Scientist: What stands out on this target, a DUF3887 domain-containing protein from Streptomyces, is a phenylalanine on one of its strands, because several nanobody residues crowd around it. Here are the two starting sequences, each numbered sequentially along its chain rather than by an antibody scheme.

Target: MSHNGIARGGKRRLTRAVGTVALAVSALLPAQGSALAASQDDTIALQTLDDIVKGDYTAATAHFDATVRRQLPPDALKKAWRNYEAQFGDYRSHQNPKDVAFGQFTVVSVPLRMAHGPGEFRVSFDRAGAIAGLFFLKPGT
Starting nanobody: QVQLQESGGGLVQAGGSLRLSCAVSGITVSTNNMYWYRQAPGKQRELVAIITADGSTGYADSAKGRFTISRDNTKNTVYLQMDNLKPEDTAVYYCNAGRLAQEYWGQGTQVTVSS

Predicted complex (target, then binder):
Amino acid sequence: MSHNGIARGGKRRLTRAVGTVALAVSALLPAQGSALAASQDDTIALQTLDDIVKGDYTAATAHFDATVRRQLPPDALKKAWRNYEAQFGDYRSHQNPKDVAFGQFTVVSVPLRMAHGPGEFRVSFDRAGAIAGLFFLKPGT
Amino acid sequence: QVQLQESGGGLVQAGGSLRLSCAVSGITVSTNNMYWYRQAPGKQRELVAIITADGSTGYADSAKGRFTISRDNTKNTVYLQMDNLKPEDTAVYYCNAGRLAQEYWGQGTQVTVSS
């Protein structure tokens, strides 16, 4: 289908240090890079949560980086999730993910509704899109 | 059993510095991703800094340029050097081994920054 041309007014977010690429962005259509990357990481985070909730802990580890896979194999992940549910009650549902850039990582936060109160499923993604960290958290106060 | 013990917190004036330590047993800091989090009263816990097994680091925007995460593999210890501290840095600081979910949190160390 059609590829929209570049809107005028190329104000760019210069990035340095780690990236030397400067990109001109249009004020009219902001949904680029960041939104697309968030969608991919969000999709993986939600699929991982769904696999955990369904009890398919082998599938849940599919996107772990090599180190996380070694340190959190399926049986360890199962134990961590069951301990979380023992403290916070059974899983009920989740809300939409929220993403925060964190250096070279993207941190995806998925608010949870557990039987005894709110929770959080938090996943860190490296620049290759692999899961570099995973948490079941009690939200703040 | 994995244990993490934070220390080095305290009361400091704005603009001052503190170095937090996290002594780790039961896992090796050089083969795990290690994290610093903080939680201020009435706020959600937030990620502050990451050091990966391969030595790469990352920081929250609020910490960038002021905080440095590092480790000493000989002592199996992770550090957070905090410079130019601000009152909004007041929180309990926790270290964590992120791959091993919630089972591996320390007790935390209080940092209080006075204006």

Colleague: That phenylalanine is F102 of the target. The binder's L47, I50 and A60 all pack on it, and I50 and T52 also reach target F105. On the CDR3 side, target L134, F135 and F136 form a second greasy patch. Everything we discuss, poses and rankings alike, is computed; no assay stands behind any of it. The starting nanobody is our first reference, and each design is compared with the reference of the moment.

Scientist: Start in CDR2 with S56A. Should it be considered a gain-of-binding variant?

Colleague: No, predicted binding is neutral, so the reference stays. In the reference, S56 only grazes target Q104. A56 does the same and just reaches F105, while the backbone of binder T31 picks up an H-bond to target R70. Probably little changes because the serine was doing little there.

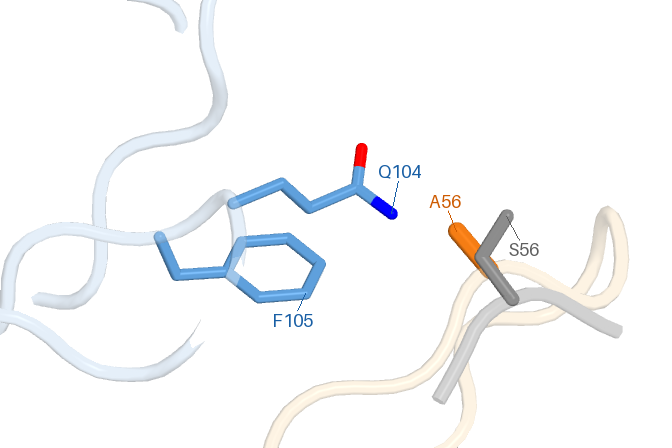
Close-up of S56A, with the old side chain in gray, the new one in orange and target residues Q104 and F105 in blue. Dashes in these pictures mark polar contacts in a single prediction; the discussion ignores those that don't recur across predictions.

Scientist: Now a CDR3 pair, G98N with L100M. Does it strengthen the binding of the binder to the target?

Colleague: No, binding is predicted to get weaker. In the reference, G98 shares a backbone-to-backbone H-bond with target L134, and L100 lightly touches L72. With both mutations, the model no longer settles on a trustworthy pose. A larger, polar side chain at 98 may suit this greasy patch poorly, but the pair can't tell us which mutation does the harm.

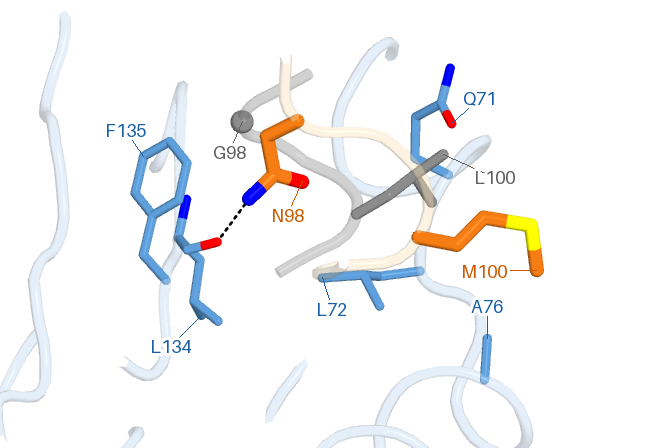
Close-up of G98N and L100M, with target residues Q71, L72, A76, L134 and F135.

Scientist: Position 98 again, this time G98L together with E103Q, also in CDR3. Does this do anything to binding at all?

Colleague: Yes, the prediction is that it weakens it. G98 has that backbone link to target L134, and E103 lightly touches K79 and N83. Neither new residue is placed with confidence. Leucine is greasy where asparagine is polar, so what the two share at 98 is bulk, and that may be the problem. E103Q also removes a negative charge near K79, so the blame stays open.

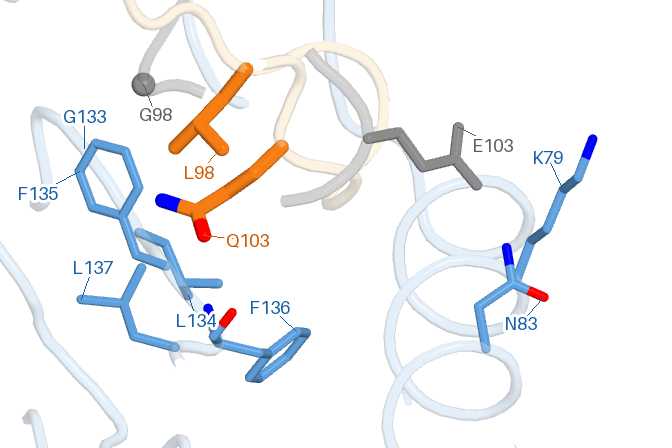
Close-up of G98L and E103Q, the variant laid onto the earlier design's pose, with target residues including K79, N83, L134 and F135.

Scientist: Next, N32Y in CDR1 with Y59S at the end of CDR2. Claim: this variant and the reference bind the target about equally. True or false?

Colleague: False; the variant is predicted to bind worse. N32 packs on target Q71, and Y59 lightly touches F102 and G103. The variant has no reliable pose, so its contacts can't be read. One mutation adds a ring and the other removes one, and nothing here separates their effects.

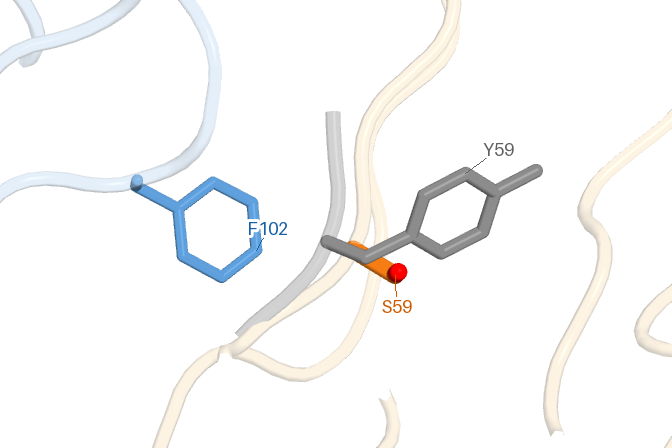
Close-up of Y59S, the variant laid onto the earlier design's pose, with target residue F102.

Scientist: Then G58A in CDR2 with E103S in CDR3. A gain-of-binding variant?

Colleague: Yes, it is predicted to gain binding, and both mutations go into the reference. G58 merely brushes F102 and F105, whereas A58 packs on both. S103 gives up E103's light contacts with K79 and N83 for a light one with L137. The pose shifts, and Y35 loses its side-chain H-bond to the backbone of target A132. The extra methyl at 58 plausibly helps against two phenylalanines, though E103S may share the credit.

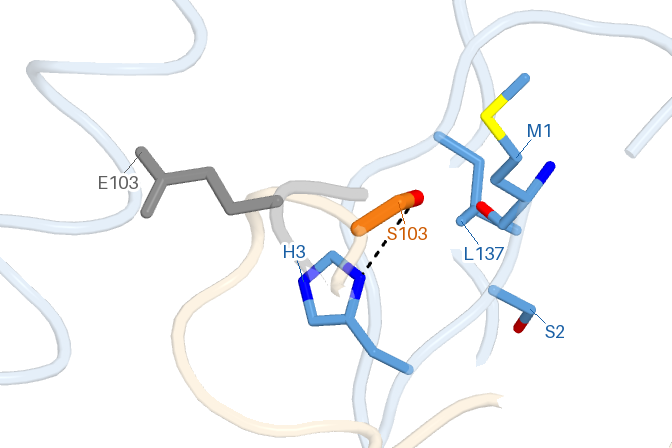
Close-up of E103S, the old binder laid onto the new pose, with target residues M1, S2, H3 and L137.

Scientist: With A58 and S103 in place, take Y104L, late in CDR3. Does it strengthen binding?

Colleague: No, binding is expected to get weaker, and the reference stays. Neither Y104 nor L104 has a steady contact with the target. The one listed loss is elsewhere: the H-bond from T31's backbone to target Q71. The contacts don't really explain the drop; the tyrosine may matter within the binder itself.

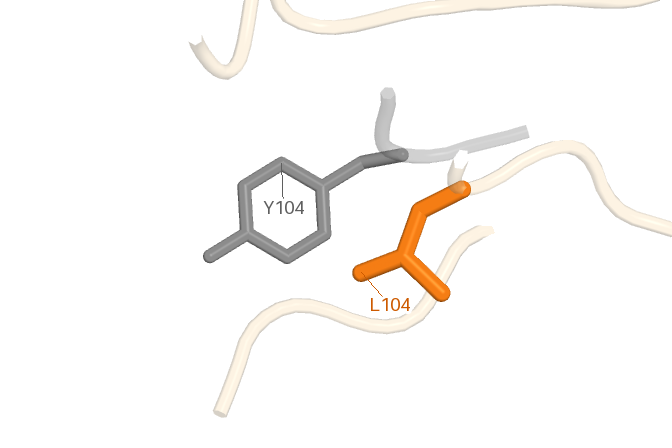
Close-up of Y104L, where no target residue is close enough to be drawn.

Scientist: D54E in CDR2 keeps the charge and lengthens the side chain. Does it do anything to binding?

Colleague: Not really; it's predicted to be neutral. D54 has no steady target contact, while E54 forms an H-bond to T67. Framework W105 also packs on T141, but T31's backbone H-bond to Q71 disappears. Those gains and that loss may roughly cancel.

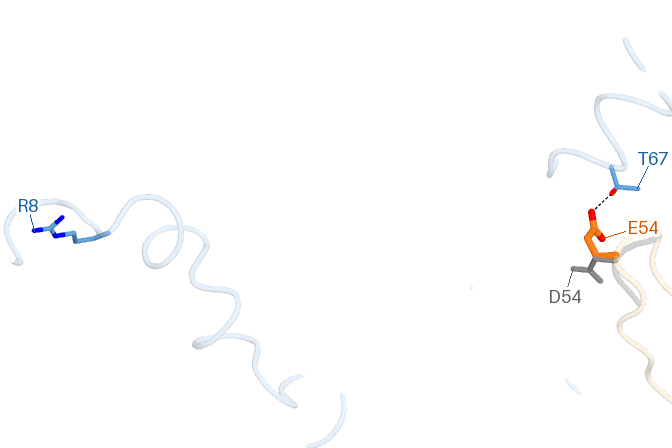
Close-up of D54E, with target residues R8 and T67.

Scientist: Y59W with Q102H, one in CDR2 and one in CDR3. Claim: this variant and the reference bind about equally. True or false?

Colleague: False; the variant is predicted to bind worse. W59 still brushes F102 but loses Y59's light touch on G103. Q102 only grazes N83 and Q87, whereas H102 packs on A80 and F136. The pose shifts, N96 packs on F135, and T31's H-bond to Q71 is lost. So added packing doesn't guarantee a better ranking, and the contacts don't say which mutation costs more.

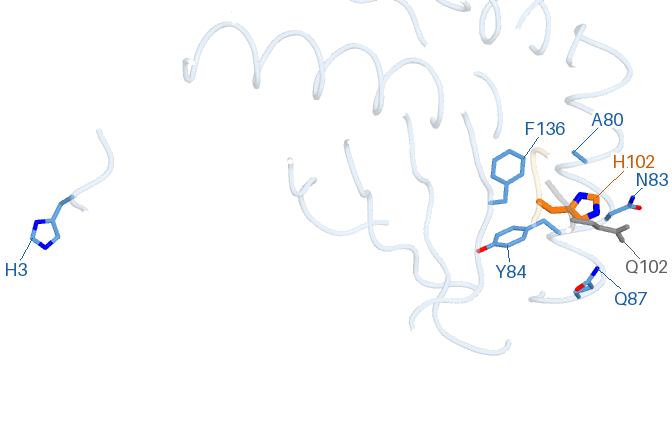
Close-up of Q102H, with target residues including A80, N83, Q87 and F136.

Scientist: Y59G tests that position alone. Gain of binding?

Colleague: No, it is predicted to lose binding. G59 still lightly touches F102 and G103, as Y59 does. The pose shifts, and Y35 even regains its side-chain H-bond to the backbone of A132. The listed contacts therefore don't account for the loss. Glycine does remove the whole aromatic side chain, which may cost support that the contacts miss.

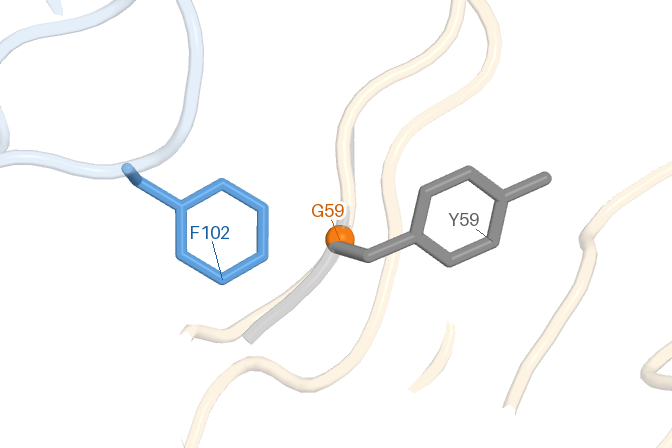
Close-up of Y59G, with target residue F102.

Scientist: Back to CDR3 with L100Q and A101M together. Does the pair strengthen binding?

Colleague: No, binding is predicted to get weaker. L100 lightly touches L72, A76 and A80; Q100 trades the two alanines for light contacts with Q71, L134 and F135. A101 packs on F136, while M101 packs on L72, A80, L134 and F136. T31's H-bond to Q71 goes as well. A polar glutamine may sit poorly by this greasy surface, but the pair leaves that unproven.

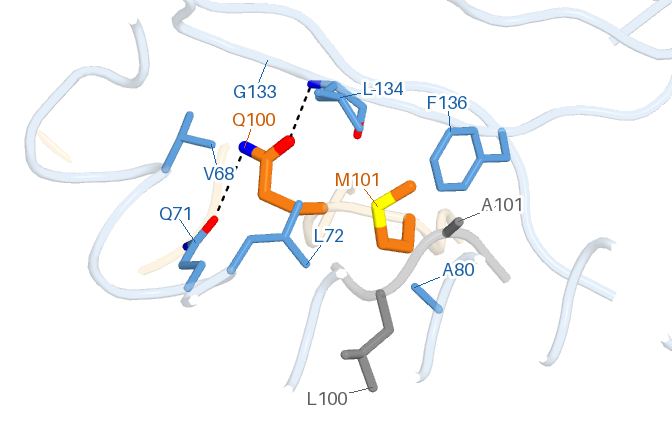
Close-up of L100Q and A101M, with target residues including Q71, L72, A80, L134 and F136.

Scientist: A58I puts a larger greasy side chain at a position already changed once. Does it do anything to binding?

Colleague: Yes, it is predicted to weaken it by a large margin. A58 packs on F102 and F105, but I58 has no dependable pose. The likely reason is size: there seems to be room for alanine's methyl, but not for isoleucine's branched chain.

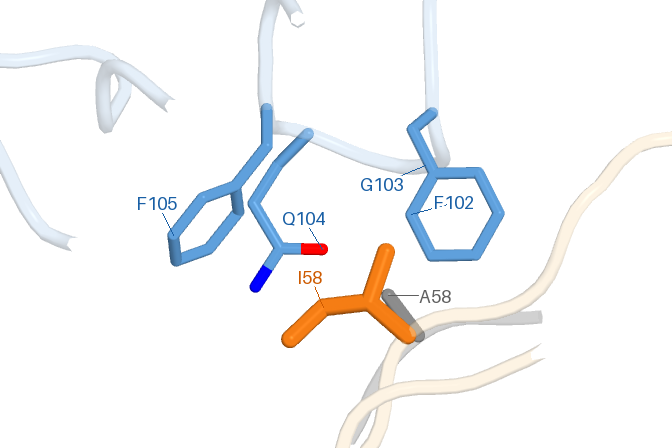
Close-up of A58I, with target residues F102, G103, Q104 and F105.

Scientist: I50Y, also in CDR2, faces the same two phenylalanines. Claim: it and the reference bind about equally. True or false?

Colleague: False; the variant is predicted to bind far worse. I50 packs on F102 and F105, and Y50 can't be placed confidently. Tyrosine could in principle stack on phenylalanine, but here it is probably too large for the space isoleucine fills.

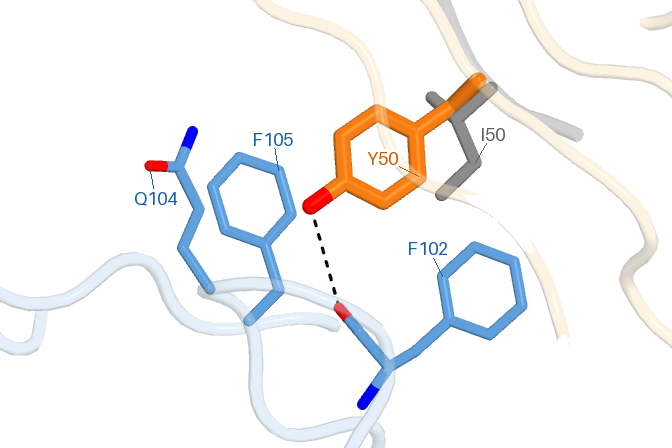
Close-up of I50Y, with target residues F102, Q104 and F105.

Scientist: Y35L in CDR1 with S103W in CDR3. A gain-of-binding variant?

Colleague: No, it is predicted to lose binding, and heavily. Y35 packs on target F135, and S103 lightly touches L137. No confident pose comes back for the variant. It loses an aromatic ring at 35 and gains a bulky one at 103; either could be responsible.

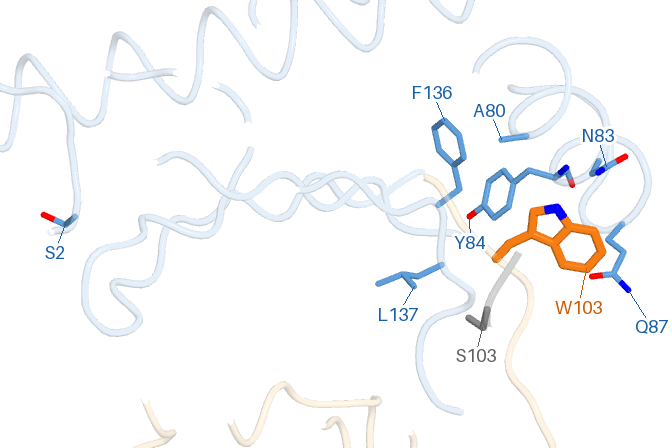
Close-up of S103W, with target residues including A80, N83, F136 and L137.

Scientist: Back to position 56, now with S56R. Does it strengthen binding?

Colleague: Yes, it is predicted to strengthen it by a large margin, and R56 joins the reference. S56 just brushes Q104, while R56 forms a salt bridge with target D65 and D126 and packs on F105. The pose shifts: S103 now packs on F135, and I50 keeps F102 but no longer packs on F105. The likeliest reason is charge, a positive side chain meeting two acidic ones, which alanine couldn't offer.

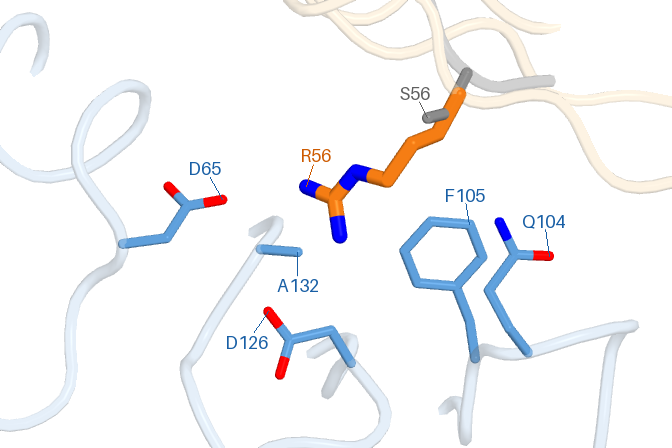
Close-up of S56R, with target residues D65, Q104, F105, D126 and A132.

Scientist: With R56 carried forward, try A53G in CDR2 and G98A in CDR3. Does the pair do anything to binding?

Colleague: Yes, it is predicted to strengthen it, and both mutations are kept. A53 packs on T67, which G53 only grazes. G98 lightly touches F135, while A98 packs on it. N32 also packs on Q71, and L100 on A76 and K79. A small greasy side chain at 98 plausibly suits F135, but the two mutations aren't separated.

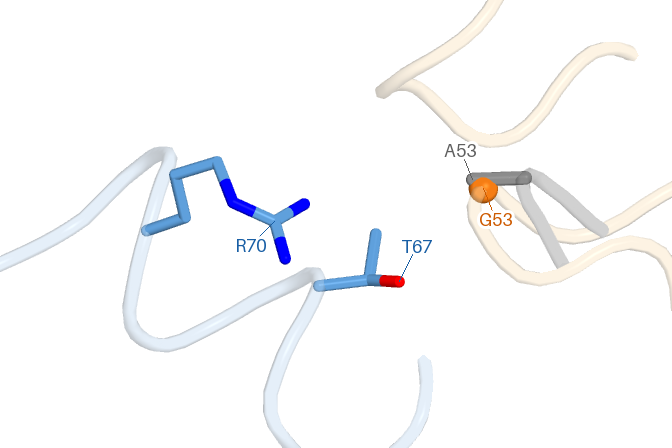
Close-up of A53G, with target residues T67 and R70.

Scientist: Last, T31Q in CDR1 with A101V in CDR3. Claim: this variant and the reference bind about equally. True or false?

Colleague: False; the variant is predicted to bind far worse, so the reference stands. Q31 keeps the backbone H-bond to Q71. A101 packs on F135 and F136 and shares a backbone-to-backbone H-bond with F136; V101 packs on A80 and F136 but loses that H-bond. L100 also loses its packing on A76 and K79, and S103 its packing on F135. Valine's extra bulk may disturb the loop, though T31Q can't be cleared.

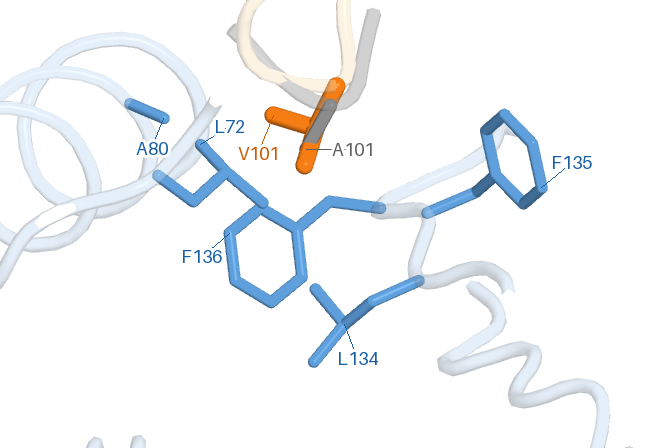
Close-up of A101V, with target residues L72, A80, L134, F135 and F136.

Scientist: So which sequence ends up on top?

Colleague: The reference carrying A53G, S56R, G58A, G98A and E103S, predicted to bind far better than the starting nanobody, with a confident modelled interface.

Final nanobody: QVQLQESGGGLVQAGGSLRLSCAVSGITVSTNNMYWYRQAPGKQRELVAIITGDGRTAYADSAKGRFTISRDNTKNTVYLQMDNLKPEDTAVYYCNAARLAQSYWGQGTQVTVSS

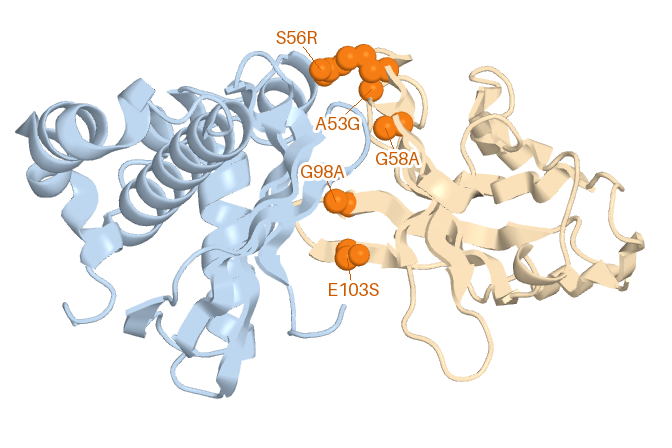
The whole final complex, with the target in pale blue, the binder in pale orange and the side chains that differ from the start as orange spheres.

Scientist: What does this target want from a binder, then?

Colleague: The predictions favor a positive charge at 56, where arginine meets D65 and D126; alanine there is merely neutral. Around F102 and F105 they favor compact, greasy side chains: isoleucine at 50 rather than tyrosine, and alanine at 58 rather than isoleucine. L47, A60 and T52 pack there too, but were never varied.

Scientist: And on the CDR3 side?

Colleague: Small residues seem to suit the patch around F135 and F136. Alanine at 98 came with a gain, asparagine and leucine with losses; at 101, methionine and valine both came with losses. All of those were pairs, so hold them loosely. The same goes for keeping leucine at 100, and for serine at 103 over glutamine or tryptophan.

Scientist: What else should be left alone?

Colleague: Y59 and Y104, since changing either one alone is predicted to hurt, even though their contacts don't show why. Y35 packs on F135 and is worth keeping, though it was only changed alongside S103W. Position 54 looks tolerant, at least of glutamate. Above all, avoid bulk at 50 and 58, and don't judge a mutation by its number of contacts alone.